The binder covers an exposed strand edge on its target, an SCP domain-containing protein from Pteromalinae, together with a neighboring helix and several loops. This surface mixes small hydrophobic patches with many acidic side chains.

Target sequence: MKSFKVLTFTFLAFSNFLVVFSNDYDAHAADYCNLNCTSGFDDGVVEPHVLCTFRNPSPAKACTDIQKVGLTEEEKQKVLDVHNKLRQFVASGLETRGSPGPQPLAKDMPILEWDEELAFLAQRAAIQCSIEHYCSDVERFPVGQNIAYTGIPSKKYDLEDMVKSWYDEVQYFNAGEVPSFVPRESDSGLPDIEHYTQLVWAQTTKIGCGLIVWRENKLYKTNLYCNYGESGNYESDPVYKTA

The binder is a 69-residue minibinder with five strands and a helix. Its fifth strand pairs with the target's strand edge, backbone to backbone, while side chains from its sheet and helix reach the surrounding surface.

Starting binder sequence: MLKGFEEVSFYDDSKTFESKKGIRLTLIKSKSNPKYYQLRKKKPNGSYLTASILVLSEESLKEVLKKFI

The two are predicted to dock like this:
């Protein structure tokens, strides 16, 4: 007889703490201070960890007139589905763009799975209401991070368009670098491509995202943070193995 | 967007602007939204960091930039 494990959202387990979500991550925040956190973007820089820096689970003061905190379950599935659709699109050899393109077929492209630790850290980053990378490495692996930010006069936001803004960097990506990634020089003046290569990085198998919507100066502002584990964009590693 | 930024474009189909404070903006051509900007900030170690900004009008861009310059 197979036992069913019901995935249960833990109700408030600790009434003495101002934690909206009962989980182990805030209870162990000090452990994150001990990580050599690099985000995978610059091996020469160790940065403070997001959970070490921002212990308060409440949105930062910069988050004026908060409209929404967090992704709904439907929105988590939407972000995940758009990522996996784009990963399969490029893996199937259908992406003709690049500098040069087309992008090669992938031998294997894993389906990304949602990761609650990555999502928790992404949500902590999002509620700062800033456009800053916040190092979010976990003990299991280094973590890559993509950020999308919007400010529009209406309350609407479009998660698919935000994820596609990362993906559309493929138009600037040299398809010849798929087998052996070449980081783009930070002071080159060239368009960034590392949001794209992280999105389609085959060795990345986990994703977790966070979101906040707030209002300031007649604009509805949206931060979307997505954390990727293991981080992609390692120099000389394949973006994905070609077929 | 022009105030405090100089154009340093290196591509015919994209434009990059840079401020004296180490902020770079690159206009991204996209079918979904042709007014995407990549925002980059210089870290203390001198490298750059990229975050995508989806901005639908010049006025929206001006308001966003006031917070990050």

All structures here are predicted, and every change in binding is a computational estimate from those structures rather than a measurement. Each variant is built on the best design so far and compared with it.

## Variant 1: positions 10 and 41

Phe10Gln with Lys41Arg leaves predicted affinity about the same. Binder position 10 has no steady contact with the target in either form. Arginine keeps the lysine's salt bridge to target Glu132 and adds a hydrogen bond to the backbone of target Ile131, with no evident benefit. The starting design stays.

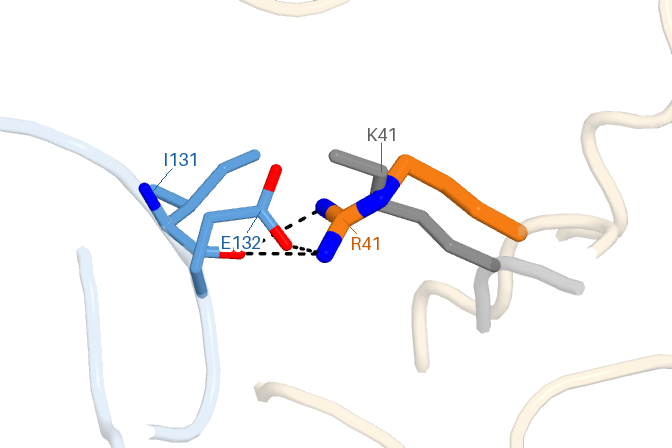
Lys41Arg beside target Ile131 and Glu132, with the old side chain gray, the new one orange and target residues blue. The close-ups each come from a single predicted structure, whose polar contacts are dashed; a bond that most other predictions lack is treated as absent in the text.

## Variant 2: positions 11 and 36

With Tyr11Lys and Tyr36Gly, predicted affinity decreases. Binder Tyr11 rests against target Leu190 and Pro191, and binder Tyr36 against target Ser165; neither replacement holds a contact. Lost aromatic packing is a plausible cause, though the cost cannot be assigned to either ring. Both mutations are dropped.

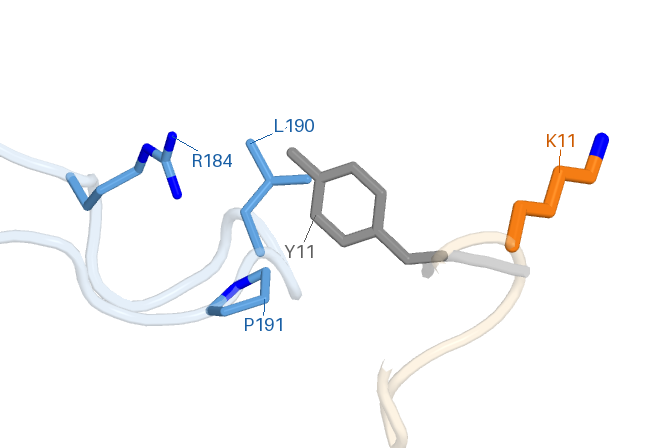
Tyr11Lys near target Arg184, Leu190 and Pro191.

## Variant 3: positions 24, 47 and 68

The combination of Arg24Ser, Ser47Gln and Phe68Tyr comes out behind in the prediction. Binder position 24 loses its packing and backbone-directed hydrogen bond at target Asp187, and Gln47 finds no steady partner. Tyr68 still touches target Ile131 and adds a hydrogen bond to Glu132. Losing the arginine may outweigh that gain, and none of the mutations is kept.

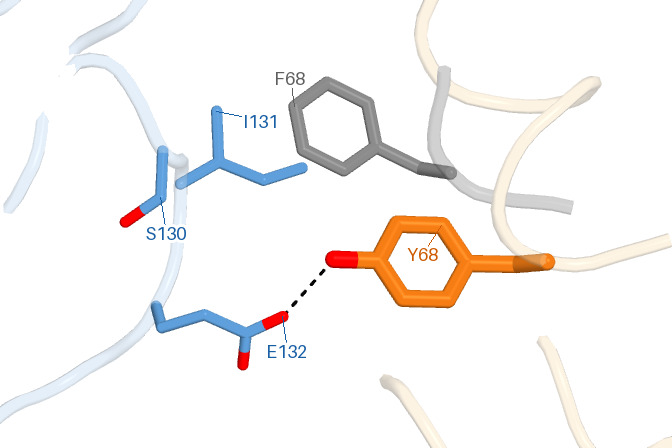
Phe68Tyr near target Ser130, Ile131 and Glu132.

## Variant 4: position 56

Leu56Glu alone increases predicted affinity. This binder loop residue moves its packing from target Ile152 to Pro153. Elsewhere, binder Arg40 gains a hydrogen bond to the backbone of target Ser186, and binder Asn45 to target Glu47. The glutamate forms no salt bridge, so the benefit may come from a subtle resettling of the interface. Glu56 is carried forward.

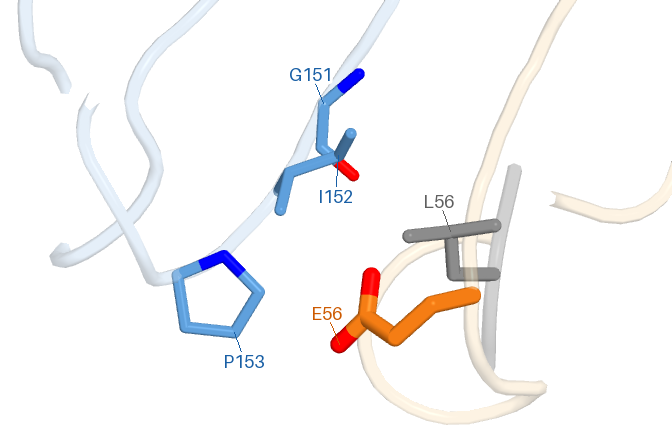
Leu56Glu beside target Gly151, Ile152 and Pro153.

## Variant 5: positions 36, 38 and 60

Tyr36Glu, Gln38Glu and Ser60Ala together decrease predicted affinity sharply. The complex can no longer be modelled reliably, so only the old contacts are informative. Binder Tyr36 meets target Asp161 and Ser165, Gln38 hydrogen-bonds to target Glu169 and the Asp192 backbone, and Ser60 touches target Leu219. New carboxylates among these acidic residues probably cause repulsion. The variant is discarded.

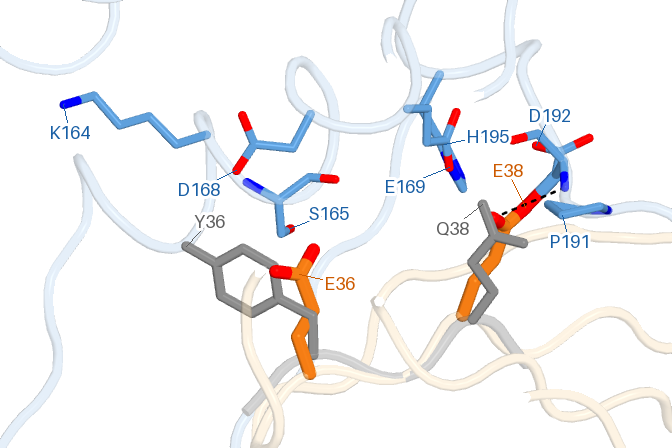
Gln38Glu and Tyr36Glu with target residues including Ser165, Asp168, Glu169 and Asp192.

## Variant 6: positions 11, 47 and 49

A variant carrying Tyr11Thr, Ser47Lys and Leu49Tyr comes out ahead in the prediction. Where binder Ser47 only grazes target Glu47, lysine forms salt bridges with target Asp43 and Glu47. Tyr49 gives up the leucine's packing against target Ile131 and Glu132, but keeps target His133, reaches target Phe41 and hydrogen-bonds to target Glu47.

Thr11 loses the tyrosine's contacts, including those with target Tyr172, Leu190 and Pro191, so that ring is dispensable in this combination. Better matching of the acidic loop plausibly explains the gain, and all three mutations are kept.

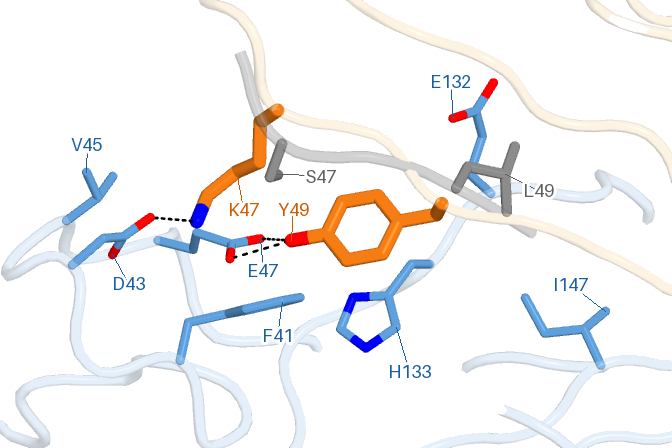
Leu49Tyr and Ser47Lys with target residues including Phe41, Asp43, Glu47 and His133.

## Variant 7: positions 48 and 53

Pairing Tyr48Trp with Ile53Lys puts the design far behind in the prediction, with no dependable placement on the target. Beforehand, binder Tyr48 lies against target Ser186 and hydrogen-bonds to the Arg184 backbone, while Ile53 lightly touches target Ile131 and Tyr149. A charge in that hydrophobic spot could disrupt the paired strand, although the lysine is not tested alone. Neither mutation is retained.

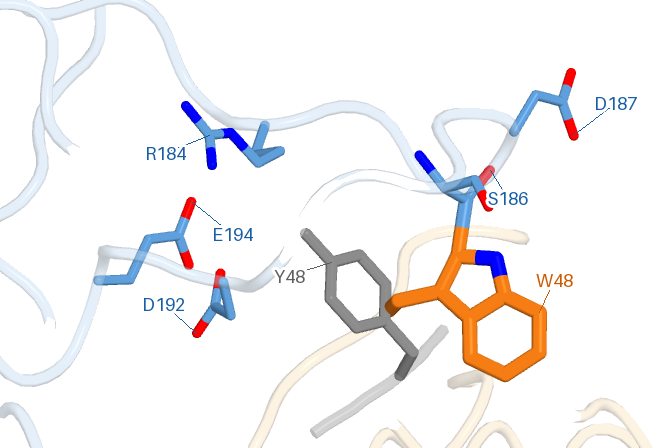
Tyr48Trp near target Arg184, Ser186, Asp187, Asp192 and Glu194.

## Variant 8: positions 49, 50 and 52

Tyr49Asn, Thr50Tyr and Ser52Asp decrease predicted affinity. Asn49 trades contacts with target Phe41 and Glu47 for hydrogen bonds to target Glu132 and the His133 backbone. Tyr50 reaches target Ser186 but loses the threonine's hydrogen bonds to target Asp192 and His195. Asp52 preserves strand pairing and gains contacts with target Ser165 and Trp166, yet sits close to the negative Glu169. Repulsion and lost bonds may outweigh the additions, and the set is dropped.

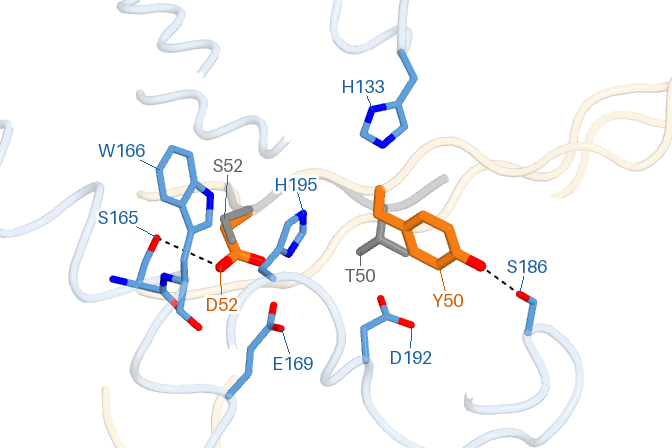
Ser52Asp and Thr50Tyr with target residues including Ser165, Glu169, Asp192 and His195.

## Variant 9: positions 40 and 48

Arg40His plus Tyr48Phe comes out behind in the prediction. Binder Arg40 forms a salt bridge with target Asp192 and hydrogen-bonds to the backbone of Ser186, Ser188 and Leu190; the shorter histidine hardly reaches Asp192. Phe48 stays against target Ser186 but has no hydroxyl for the Arg184 backbone. Both mutations appear to loosen the hold on this target loop, and neither is kept.

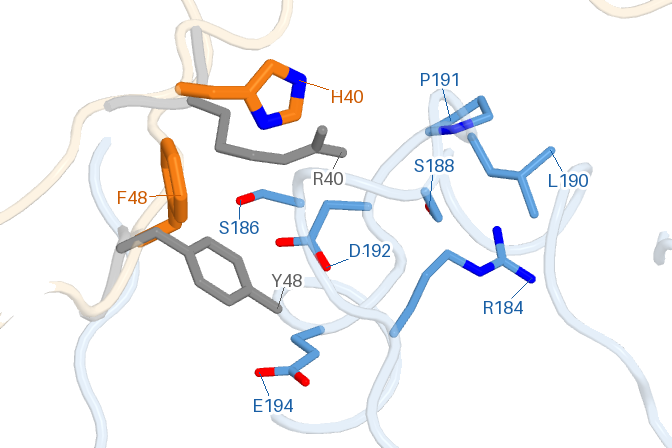
Arg40His and Tyr48Phe with target residues including Arg184, Ser186, Ser188, Leu190 and Asp192.

## Variant 10: positions 28, 60 and 63

With Ile28Leu, Ser60Asn and Glu63Ala, predicted affinity decreases. Leu28 still meets target Pro191, Asn60 adds target Pro153 to its Leu219 contact, and Ala63 keeps target Leu219 but loses Asn217. Binder Lys31 also lets go of target Tyr172. These modest changes point to no clear cause, and the best design so far stands.

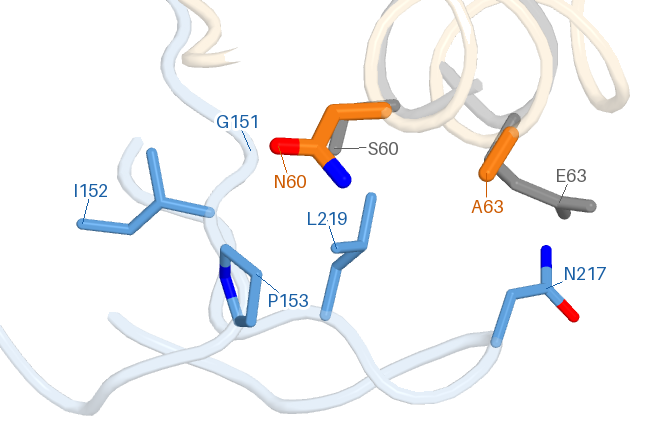
Ser60Asn and Glu63Ala with target residues including Pro153, Asn217 and Leu219.

## Variant 11: positions 29, 40 and 56

Lys29Ser, Arg40Lys and Glu56Lys bring a large decrease in predicted affinity, and the binder shifts on the target. Ser29 loses a faint contact with target Tyr172. Lys40 retains the salt bridge to target Asp192 but none of the arginine's hydrogen bonds to the loop backbone, suggesting that charge alone is insufficient there. Lys56 finds new partners, including a salt bridge with target Asp161, which may help draw the binder out of position. All three are discarded.

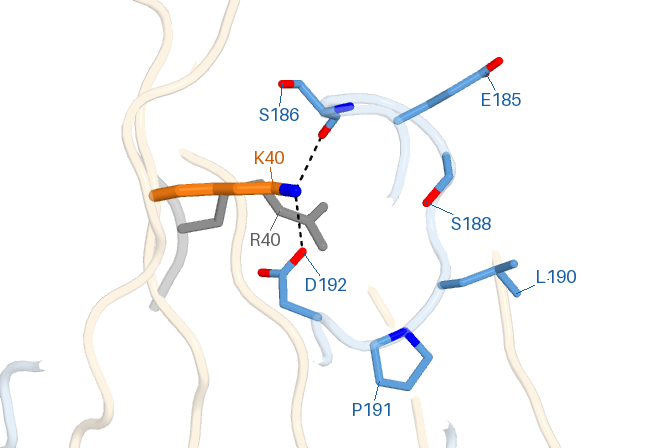
Arg40Lys with target residues including Ser186, Ser188, Leu190 and Asp192.

## Variant 12: position 52

On its own, Ser52Ala comes out behind in the prediction. Alanine keeps the backbone pairing with target Ile147 and Tyr149 and the packing against Ala148, so local contacts do not explain the result. Farther away, binder Ser30 and Ser32 lose hydrogen bonds to target Asp168, as does binder Tyr36 to target Asp161. The hydroxyl may help seat the binder against the target helix, and Ser52 stays.

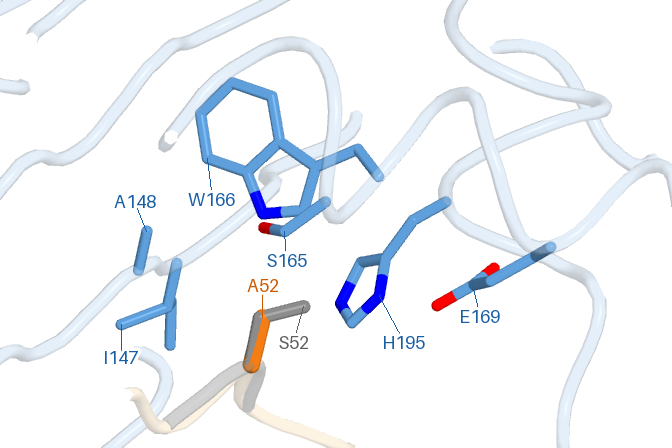
Ser52Ala with target residues including Ile147, Ala148, Ser165 and Glu169.

## Variant 13: positions 34 and 68

When Pro34Leu joins Phe68Val, predicted affinity increases. Proline has no steady target contact, whereas Leu34 reaches target Ile152. The smaller Val68 preserves the contact with target Ile131, and binder Asp13 and Ser14 now engage target Tyr172. Added hydrophobic packing is a reasonable explanation, though either mutation could be responsible. Both are carried forward.

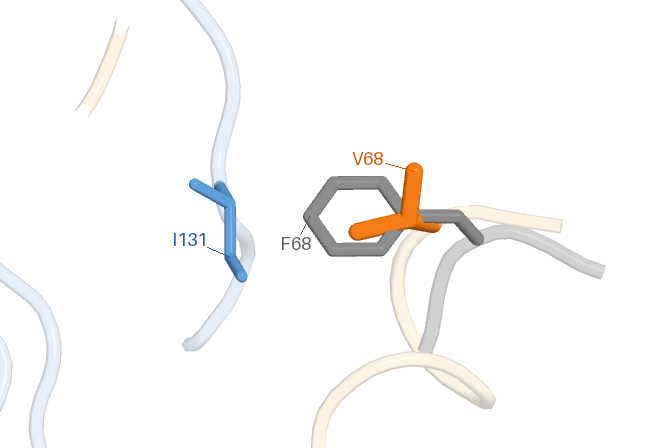
Phe68Val beside target Ile131.

## Variant 14: position 49

Tyr49Ile comes out level in the prediction. In the best design so far, binder Tyr49 lies across target Ile131, Glu132 and His133, hydrogen-bonding to Glu132 and the Ile131 backbone. Isoleucine keeps only the packing against Glu132 and His133, which suggests that those hydrogen bonds add little net benefit. Tyr49 remains.

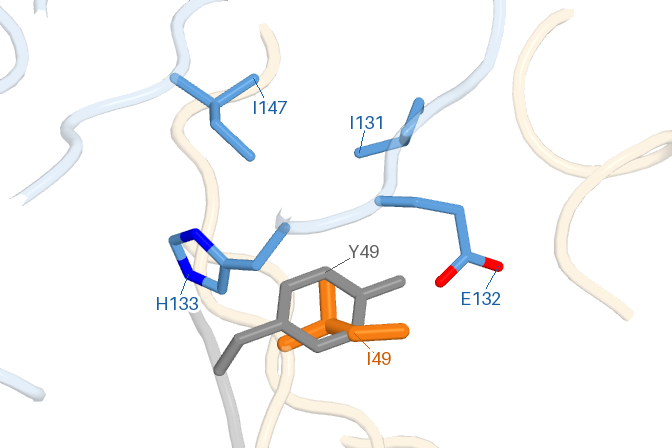
Tyr49Ile near target Ile131, Glu132, His133 and Ile147.

## Variant 15: positions 8, 48 and 49

Val8Ile, Tyr48Trp and Tyr49Ile leave predicted affinity essentially unchanged. Binder position 8 stays out of contact, Trp48 rests against target Ser186 as tyrosine does, and Ile49 again meets target Glu132 and His133. Tryptophan is tolerated here, which makes Ile53Lys the likelier cause of the loss in variant 7, although the backgrounds differ. Nothing is adopted.

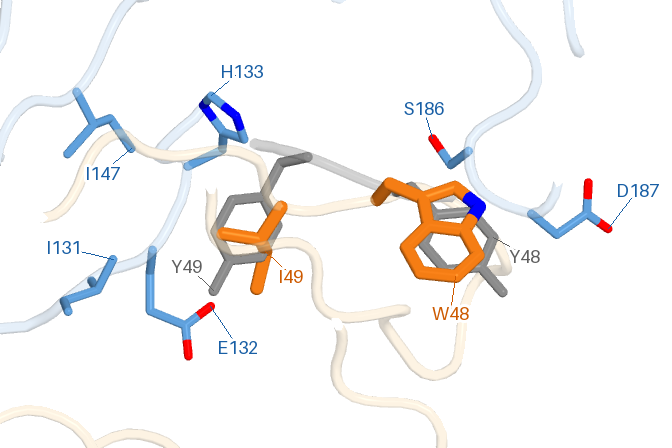
Tyr49Ile and Tyr48Trp with target residues including Glu132, His133 and Ser186.

## Variant 16: positions 41 and 60

With Lys41Tyr and Ser60Asp, predicted affinity holds steady. Tyr41 exchanges the salt bridge to target Glu132 for packing against it and a hydrogen bond to the His133 backbone. Asp60 touches target Leu219 as serine does. This salt bridge therefore seems replaceable, but neither mutation is carried forward.

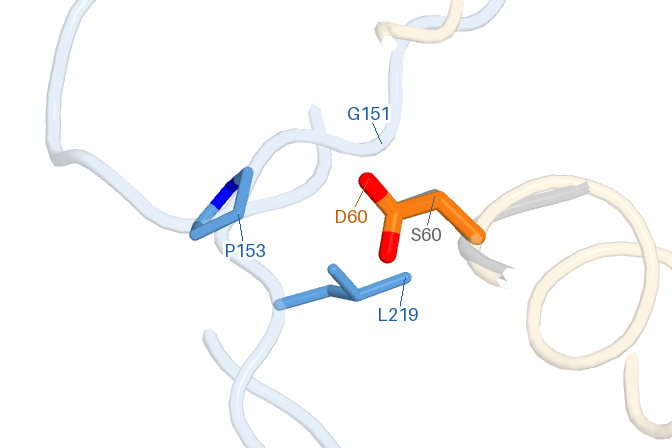
Ser60Asp near target Gly151, Pro153 and Leu219.

## Variant 17: position 9

Ser9Gly makes no appreciable difference to predicted affinity. Binder Ser9 only brushes target Gly189, and glycine makes no steady contact, so there is probably little to lose. Serine is retained.

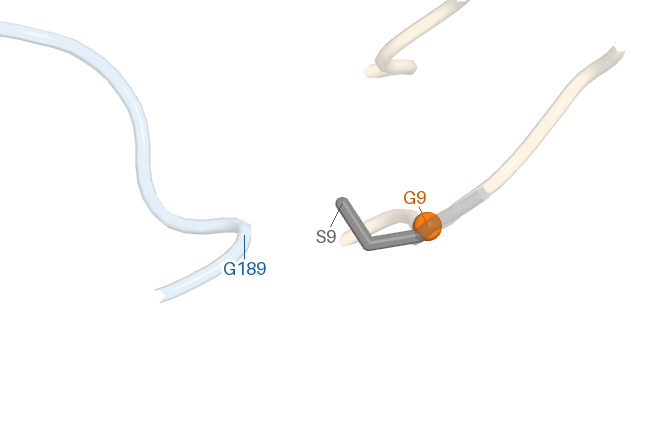
Ser9Gly near target Gly189.

## What this target wants from a binder

The best design overall is variant 13, which carries Tyr11Thr, Pro34Leu, Ser47Lys, Leu49Tyr, Leu56Glu and Phe68Val. It comes out far ahead of the starting design in the prediction, and its interface is modelled with confidence.

Final binder sequence: MLKGFEEVSFTDDSKTFESKKGIRLTLIKSKSNLKYYQLRKKKPNGKYYTASILVESEESLKEVLKKVI

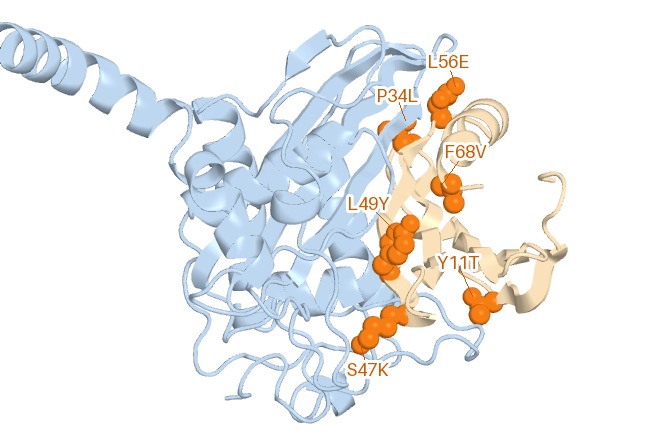
The final complex, with the target pale blue, the binder pale orange and side chains that differ from the start as orange spheres.

The predictions favor a binder whose fifth strand pairs, through Ser52 and Leu54, with the backbone of target Ile147, Tyr149 and Gly151. At binder position 52, serine is preferred over alanine. Hydrophobic side chains surround this pairing: binder Leu39, Ile53 and Val68 against target Ile131, and binder Leu34 against target Ile152.

Toward the acidic surface, the favored designs present positive charges and hydrogen-bond donors. Binder Arg40 meets target Asp192, Lys47 meets target Asp43, Gln38 meets target Glu169, and Tyr36 lies along the target helix, while Thr50 bonds to target His195. Glutamate is nonetheless favored over leucine at binder position 56, so charge has to be judged locally. Binder position 48 accepts tyrosine or tryptophan, position 49 accepts tyrosine or isoleucine, and positions 8, 9, 10 and 41 also tolerate change.

The predictions disfavor acidic side chains at binder positions 36, 38 and 52, lysine at 53, and replacement of Tyr36 or Arg40. These cautions are inferred from combined mutations, but they suggest a common rule: preserve the strand pairing and its neighboring anchors, and add charge only where the target's surface suits it.